# A nanobody against a RelE/ParE family toxin

The target was a bacterial toxin of the RelE/ParE family, from a type II toxin-antitoxin system. The site ran from its N-terminal helix, across strands and an adjoining loop, to an arginine-rich loop and the helix beyond it. None of these binders was made or assayed, so every structure and binding effect here is a computed prediction.

Target sequence: MLRWLDAALADLRAIKKYIAEENPDAARRVIASIRSETNILLNQSTIGRVGRIADTRELVMSQYPYIVAYRELNGEVQILAVVHTSRRWPEQLAKTKK

Starting nanobody: QVQLVESGGGLVQAGGSLRLSCAASGSTFSGLDLGWYRQAPGKERELVAAILYIYGATYYADSVKGRFTISRDNAKNTVYLQMNSLKPEDTAVYYCAAYDVKKDRPYWGQGTQVTVSS

Predicted structure:
């Protein structure tokens, strides 16, 4: 019904590790919040906005600055990635000096 | 620290093809968004194609869609740009870039010249 793909699980581990360097309890709370809020997709897979990547949707976290990218494939909601809202996209990098 | 080295540029007739390669050293490509950018004289640098580390999503500039293909080989730490049906307008220095999304850290290659003659 809902499955976290390996890349998305790796994203969660990286987020947890990054935050835990300063505050382990905050890291646990952020990860729990992301997992809990993402569960709405079990019942409302179309609630997320149309994603930047073709054939995907994005669920914006309400409590923390993260976006969950997902798709529905063969009746299964697949969590593809968890990214920070401040990430720069390829077009934005074109203007970065070398 | 990631160092990027481009190769495969050169002079080609309009309608021809080139394959650019970019090899990384000092770190692996896993976890990096990869891209090709170009800059013609007197113009701003522009995105040509990108391949994101997350499940391989690709993006192309409208001017190259259907003609150029980006791909990656993580085992070789190499990203490729296959350029077909080349036009004089594609003449530029082509730059490889890698972006560490988690650190917000871009890395750039030195550039390789592509010249398309009419």
């Amino acid at each position: 019904m809902l499955r976290w793909l390996d890349a998305a699980l790796a994203d969660l581990r990286a987020i947890k590790k990054y935050i835990a360097e300063e505050n382990p309890d905050a890291a646990r709370r952020v990860i729990a919040s992301i997992r809990s809020e993402t569960n709405i997709l079990l019942n409302q897979s179309t609630i997320g906005r149309v994603g930047r990547i073709a054939d995907t949707r994005e669920l914006v976290m309400s409590q923390y600055p993260y976006i969950v990218a997902y798709r529905e494939l063969n009746g299964e909601v697949q969590i593809l990635a968890v990214v920070h809202t401040s990430r720069r996209w390829p077009e934005q990098l074109a203007k970065t000096k070398k | 620290q990631v160092q990027l080295v481009e190769s495969g540029g050169g002079l080609v007739q309009a309608g021809g093809s080139l394959r650019l390669s970019c090899a990384a050293s000092g770190s692996t490509f896993s976890g990096l968004d990869l891209g090709w950018y170009r800059q013609a004289p007197g113009k701003e640098r522009e995105l040509v194609a990108a391949i994101l580390y997350i499940y391989g999503a690709t993006y192309y500039a409208d001017s190259v869609k259907g003609r150029f293909t980006i791909s990656r080989d993580n085992a070789k730490n190499t990203v490729y740009l296959q350029m077909n049906s080349l036009k004089p307008e594609d003449t530029a220095v082509y730059y490889c870039a890698a972006y560490d999304v988690k650190k917000d850290r871009p890395y750039w290659g030195q550039g390789t010249q592509v010249t398309v003659s009419s």

Numbering is sequential along each chain and follows no antibody scheme. All mutations were in the nanobody, and each round was compared with the reference, the best design up to that point.

## CDR2 and the toxin's strands

Round 1 combined Y55F, Y59V, Y99E and D104N. In CDR2, Y55 had rested on toxin I53 and L80, while Y59 grazed toxin R52, I53 and W89. In CDR3, Y99 had lain against toxin R88 and L93, hydrogen-bonding to the R88 backbone, and D104 had formed a salt bridge with that arginine.

Predicted binding improved, and this became the reference. F55 settled against toxin R71 and L80, and V59 only brushed R52. E99 kept the backbone bond and took over the salt bridge, while N104 hydrogen-bonded to toxin R88 and touched S86. Nanobody Y53 also gained packing on toxin D11 and A81, and V101 on V83. No single mutation could be credited.

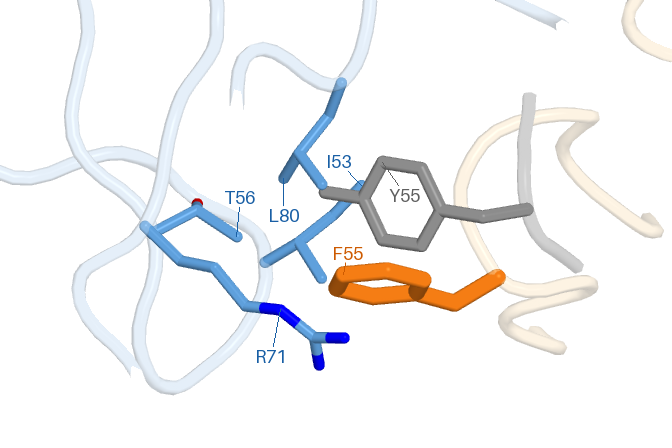
Y55F beside toxin I53, R71 and L80, with the old side chain gray, the new one orange and target residues blue. Throughout, dashed lines are the polar contacts of just the one model drawn; the text goes by what most predictions agree on, which may be fewer bonds.

Round 2 tested F55D alone, replacing the ring that lay on toxin R71 and L80. Predicted affinity fell sharply, and no reliable binding pose emerged. The patch probably needed a broad nonpolar surface, which aspartate could not supply even with an arginine nearby.

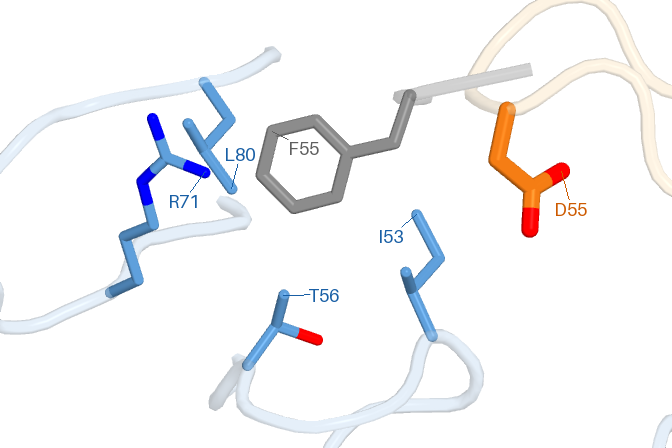
F55D with toxin I53, T56, R71 and L80.

Round 3 brought L52F, N104E and R105K. Nanobody L52 had nestled among toxin I53, W89 and P90, N104 had contacted S86 and R88, and R105 had just reached R88. The predicted effect was strongly negative, leaving the complex unresolved. Phenylalanine may have crowded the leucine's niche, though it was not tested alone.

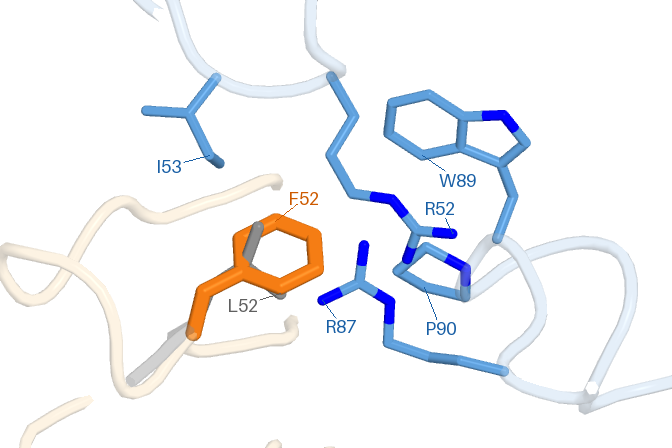
L52F among toxin R52, I53, W89 and P90.

## Around the arginine loop and the first helix

In round 4 the mutations were D33M, E99Y and N104Q. D33, in CDR1, had no stable partner in the reference, whereas E99 and N104 both held toxin R88. Predicted binding was greatly reduced, with no dependable pose. Removing two acids near the toxin's arginines may have mattered, but the cause remained unclear.

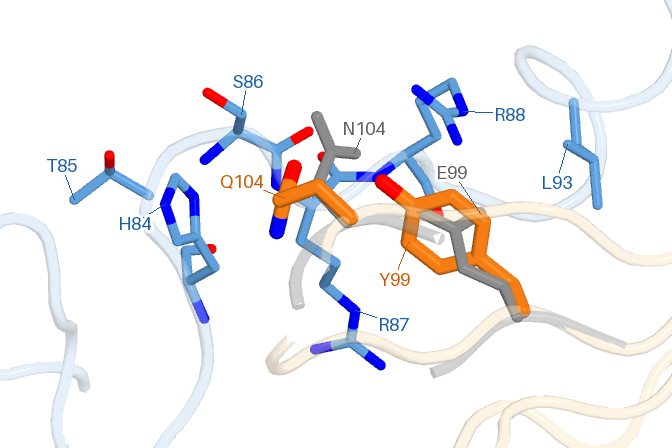
E99Y and N104Q overlaid on the earlier pose, with toxin S86, R87, R88 and L93.

Round 5 introduced Y53R, V59F and E99Y. Nanobody Y53 had hydrogen-bonded to toxin D11 and touched A81, V59 had skimmed R52, and E99 had paired with R88.

Predicted affinity rose, and all three were carried forward. R53 formed a salt bridge with toxin D11, F59 lay against R52, and Y99 recovered L93 while keeping its backbone bond. Complementary charge and added aromatic surface plausibly outweighed the lost R88 salt bridge and some packing lost by nanobody L52 and P106. E99Y alone was therefore unlikely to explain round 4.

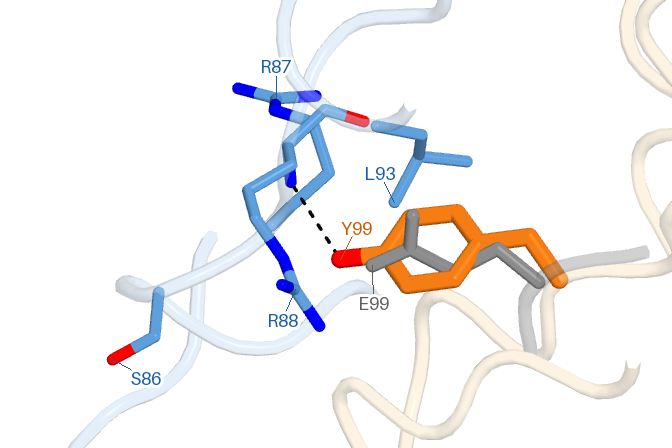
E99Y beside toxin R87, R88 and L93.

Round 6 made one mutation, K102S, at a CDR3 lysine that had leaned on toxin D11 and A14. The predicted effect was positive, and the serine joined the reference. It made no lasting contact itself, while nanobody L52 regained toxin P90 and N104 lost its packing on S86. These shifts did not clearly explain the gain.

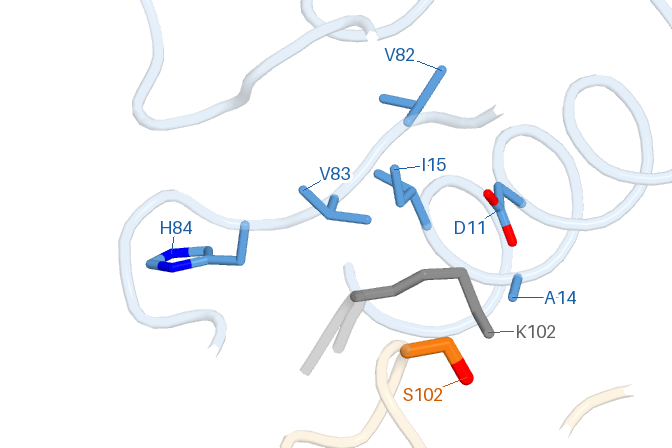
K102S near toxin D11, A14 and I15.

Round 7 combined G31L, R53H and Y99F. G31 had no regular contact, R53 bridged to toxin D11, and Y99 engaged R88 and L93. Predicted affinity dropped steeply, and the nanobody could not be placed reliably. Histidine, being short and mostly neutral, probably gave up the salt bridge, and losing the tyrosine hydroxyl may have added to the cost.

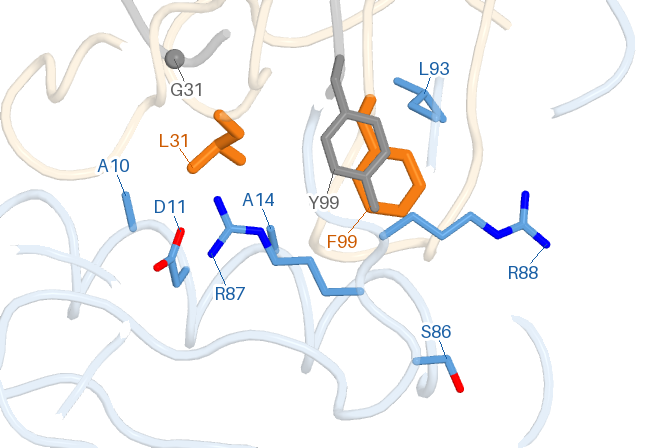
Y99F and G31L with toxin D11, A14, R88 and L93.

For round 8, F55N, V101Y and P106Y were applied. F55 had covered toxin T56, R71 and L80, V101 had sat on V83, and P106 had lightly touched R88, L93 and T96. Predicted binding was much reduced, without a credible pose. A small polar residue at position 55 echoed round 2, although the two bulky tyrosines were also suspects.

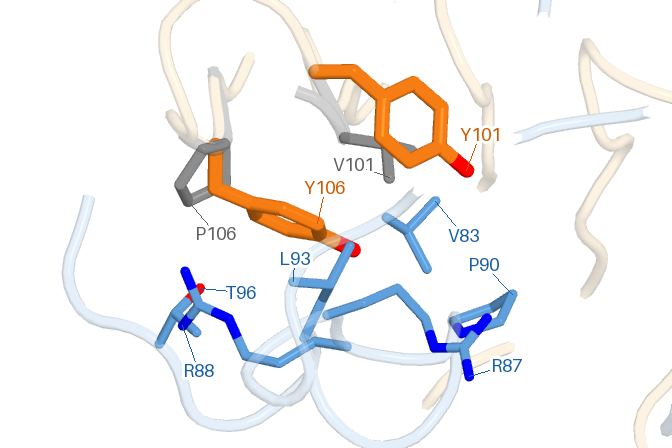
P106Y and V101Y overlaid on the earlier pose, with toxin V83, R87, R88 and L93.

Round 9 tried L52Y, I54L, Y99T and N104G. Nanobody L52 and I54 had both touched toxin I53, with L52 also reaching W89 and P90, while Y99 and N104 hydrogen-bonded to the arginine loop. The predicted effect was heavily negative, and no trustworthy complex resulted. Disturbing both patches at once may have been too much.

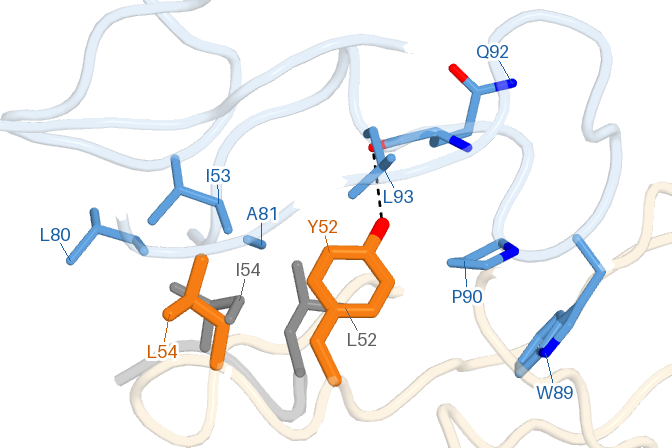
L52Y and I54L near toxin I53, L80, W89 and P90.

Round 10 consisted of F59Y, Y99I and P106D. F59 had rested on toxin R52, Y99 on R88 and L93, and P106 had been at the fringe of those two. Predicted affinity fell a long way, with the pose left uncertain. Short, branched isoleucine may have been unable to make the tyrosine's backbone bond.

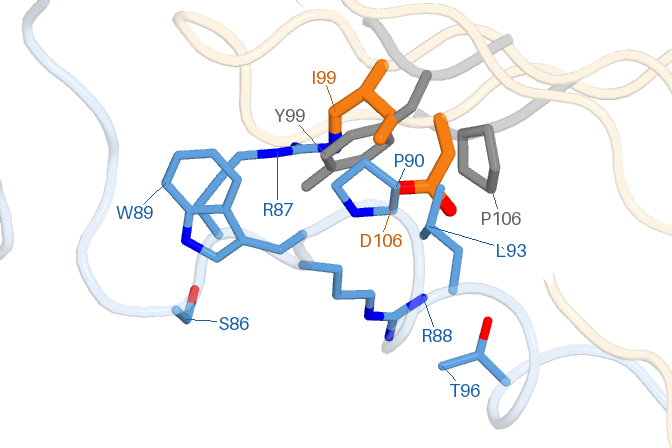
Y99I and P106D with toxin R88, L93 and T96.

Round 11 changed three neighbours in CDR3: N104L, R105K and P106D. N104 had hydrogen-bonded to toxin S86 and R88, R105 had no persistent partner, and P106 had glanced off R88, L93 and T96.

Predicted binding improved, making this the new reference. L104 spread across toxin H84, S86 and R87, D106 formed a salt bridge with R88, and K105 stayed free. The loop seemed to benefit from nonpolar packing at one position and an acid at another, though neither was isolated. P106D had evidently been tolerable in at least this setting, unlike the combination in round 10.

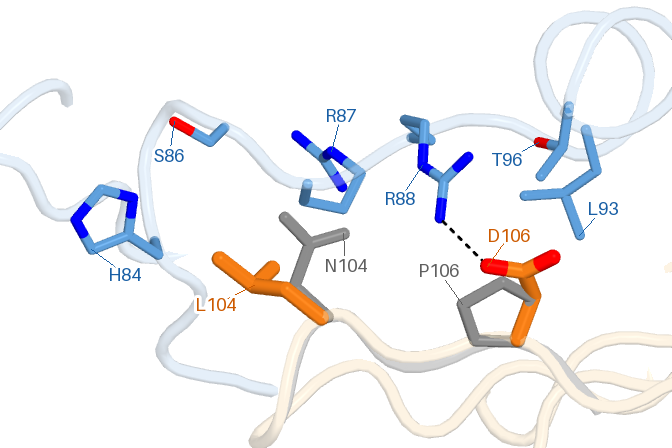
N104L and P106D against toxin H84, S86, R87 and R88.

## The helix face and the CDR2 flank

Round 12 combined R53Q, I54L and V101Y. R53 had paired with toxin D11, I54 had touched I53, and V101 had lain on V83 and R87. The predicted effect was strongly negative. Q53 merely brushed toxin A7, while Y101 hydrogen-bonded to D11 and L54 added L80. Nanobody D33 bridged to toxin R87, but F59 lost R52. The new contacts apparently did not make up for those surrendered.

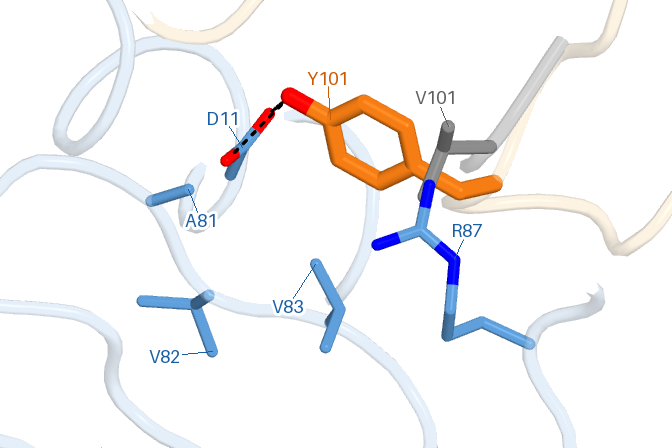
V101Y near toxin D11, V83 and R87.

In round 13, R53I, L104T and D106N replaced the residues that bridged to toxin D11, covered H84, S86 and R87, and bridged to R88, respectively. Predicted affinity plunged, and no convincing pose was found. Removing both salt bridges together was a likely cause.

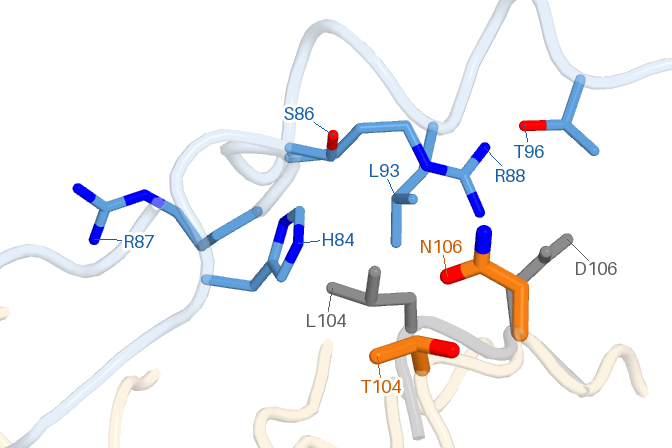
L104T and D106N overlaid on the earlier pose, with toxin H84, S86, R87 and R88.

Round 14 tested F59D, exchanging the ring on toxin R52 for an acid. Predicted binding was severely reduced, with no settled pose. Since valine and tyrosine had both supported a complex here, the position probably disfavored a small charged group more than it demanded phenylalanine.

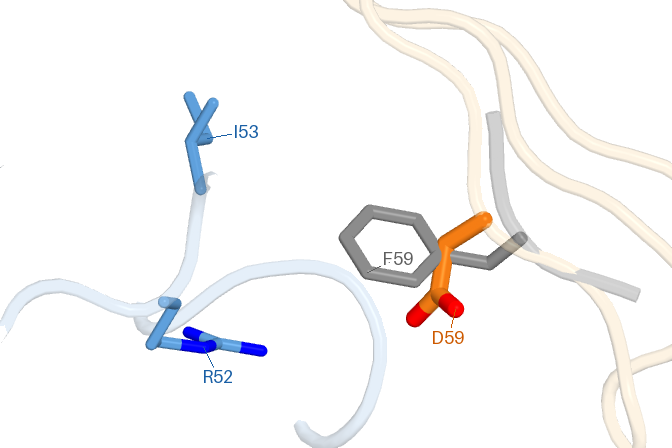
F59D beside toxin R52 and I53.

Round 15 brought F55N, F59Y and L104N, at residues that had covered toxin R71 and L80, R52, and the H84 stretch, respectively. Predicted affinity fell drastically, and the binding mode was undefined. Asparagine at 104 and tyrosine at 59 had served in earlier references, which made F55N the leading suspect.

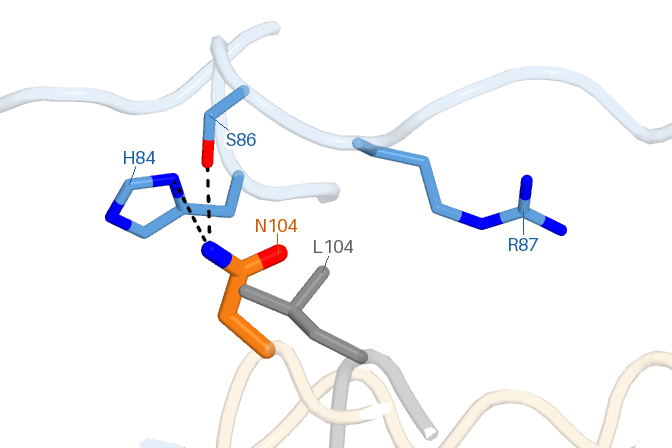
L104N with toxin H84, S86 and R87.

Round 16 applied A50Y, F59M, V101A and L104M. A50 had touched toxin P90, F59 had touched R52, and V101 and L104 had flanked R87. The predicted effect was very negative. Y50 hydrogen-bonded to toxin R87, but M104 moved to I15 and Y18, and M59 and A101 made only faint contacts. Nanobody L52 lost toxin W89 and P90, and although D33 paired with R87, R53 came close to that like charge. The bulky Y50 may have pushed the interface out of register.

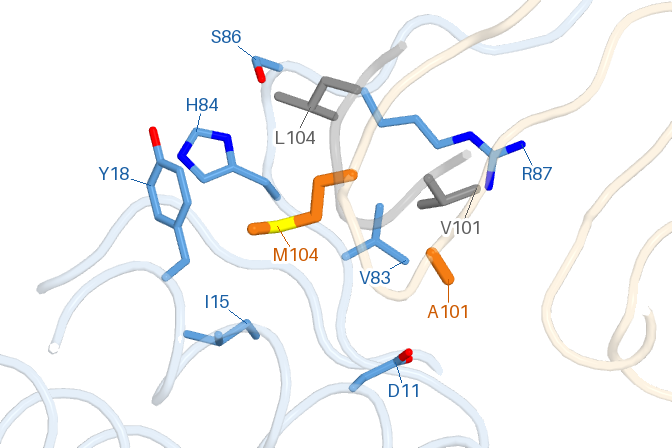
L104M and V101A with toxin I15, Y18, V83 and R87.

Round 17 combined A57S, F59Y and S102V. A57 had sat on toxin I53, F59 on R52, and S102 had just reached A14. Predicted binding was reduced. V102 gained toxin A14 and I15 and D33 paired with R87, but S57 loosened from I53, Y59 lost R52, and V101 lost R87. Added hydroxyls may have weakened the CDR2 flank.

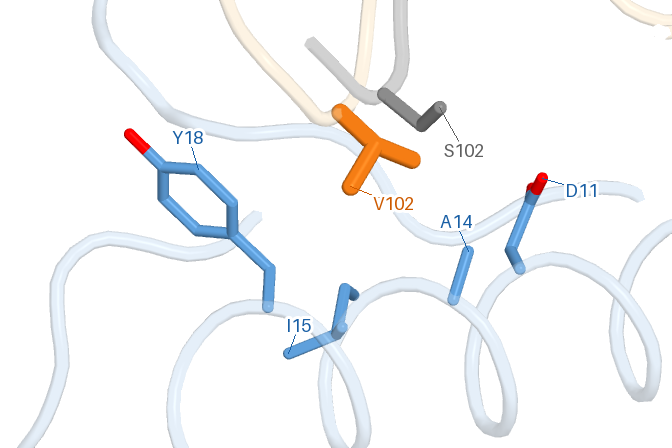
S102V near toxin A14 and I15.

Round 18 tried R53Y, F59Y and V101M, at residues that had contacted toxin D11, R52, and V83 with R87, respectively. Predicted affinity fell markedly, with no reliable pose. Both tyrosines had been present at the start, so V101M or the changed surroundings may have been responsible.

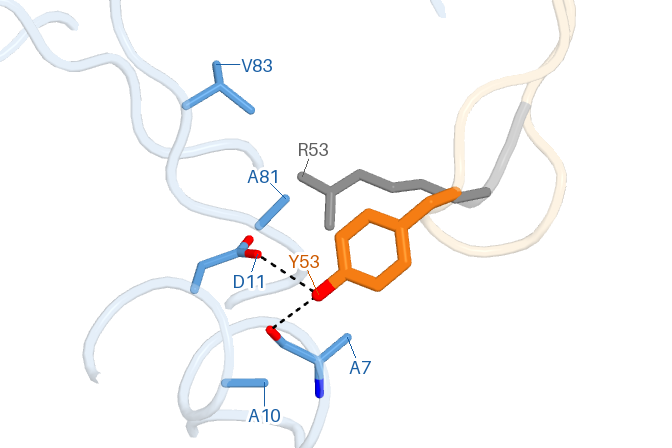
R53Y near toxin A7, D11 and A81.

## What the toxin wants from a binder

The best design came from round 11 and carried Y53R, Y55F, Y59F, K102S, D104L, R105K and P106D. Its predicted binding was greatly improved over the start, with a confidently modelled interface.

Final nanobody: QVQLVESGGGLVQAGGSLRLSCAASGSTFSGLDLGWYRQAPGKERELVAAILRIFGATFYADSVKGRFTISRDNAKNTVYLQMNSLKPEDTAVYYCAAYDVSKLKDYWGQGTQVTVSS

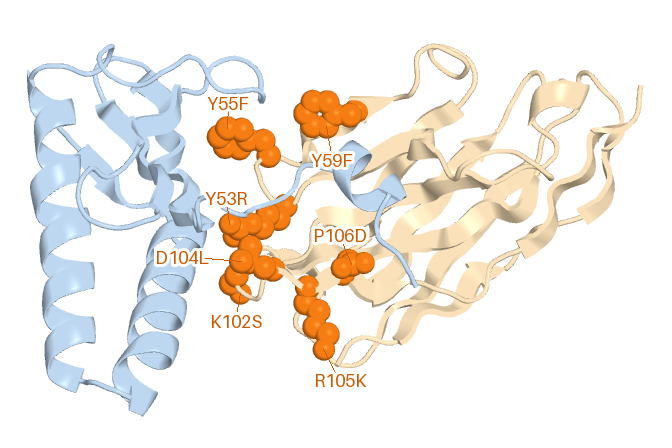
The final complex, with the toxin pale blue, the nanobody pale orange and side chains that differ from the start as orange spheres.

The predictions favored nonpolar packing flanked by two salt bridges, from nanobody R53 to toxin D11 and from D106 to R88. In CDR2 they favored L52, I54 and A57 around toxin I53, with phenylalanines at 55 and 59 covering toxin R71, L80 and R52. In CDR3 they favored Y99 bonding to the toxin's R88 backbone, aliphatic V101 and L104 beside R87, and serine over lysine at 102. Framework Y37, R45, L47 and W108, never varied, held the toxin's P90 to A94 helix.

The clearest things to avoid were aspartates at nanobody positions 55 and 59, even though each faced an arginine. The predictions also disfavored aromatics at 50, 52 and 101 and the loss of either salt bridge, but those lessons rested on combined mutations and were less certain.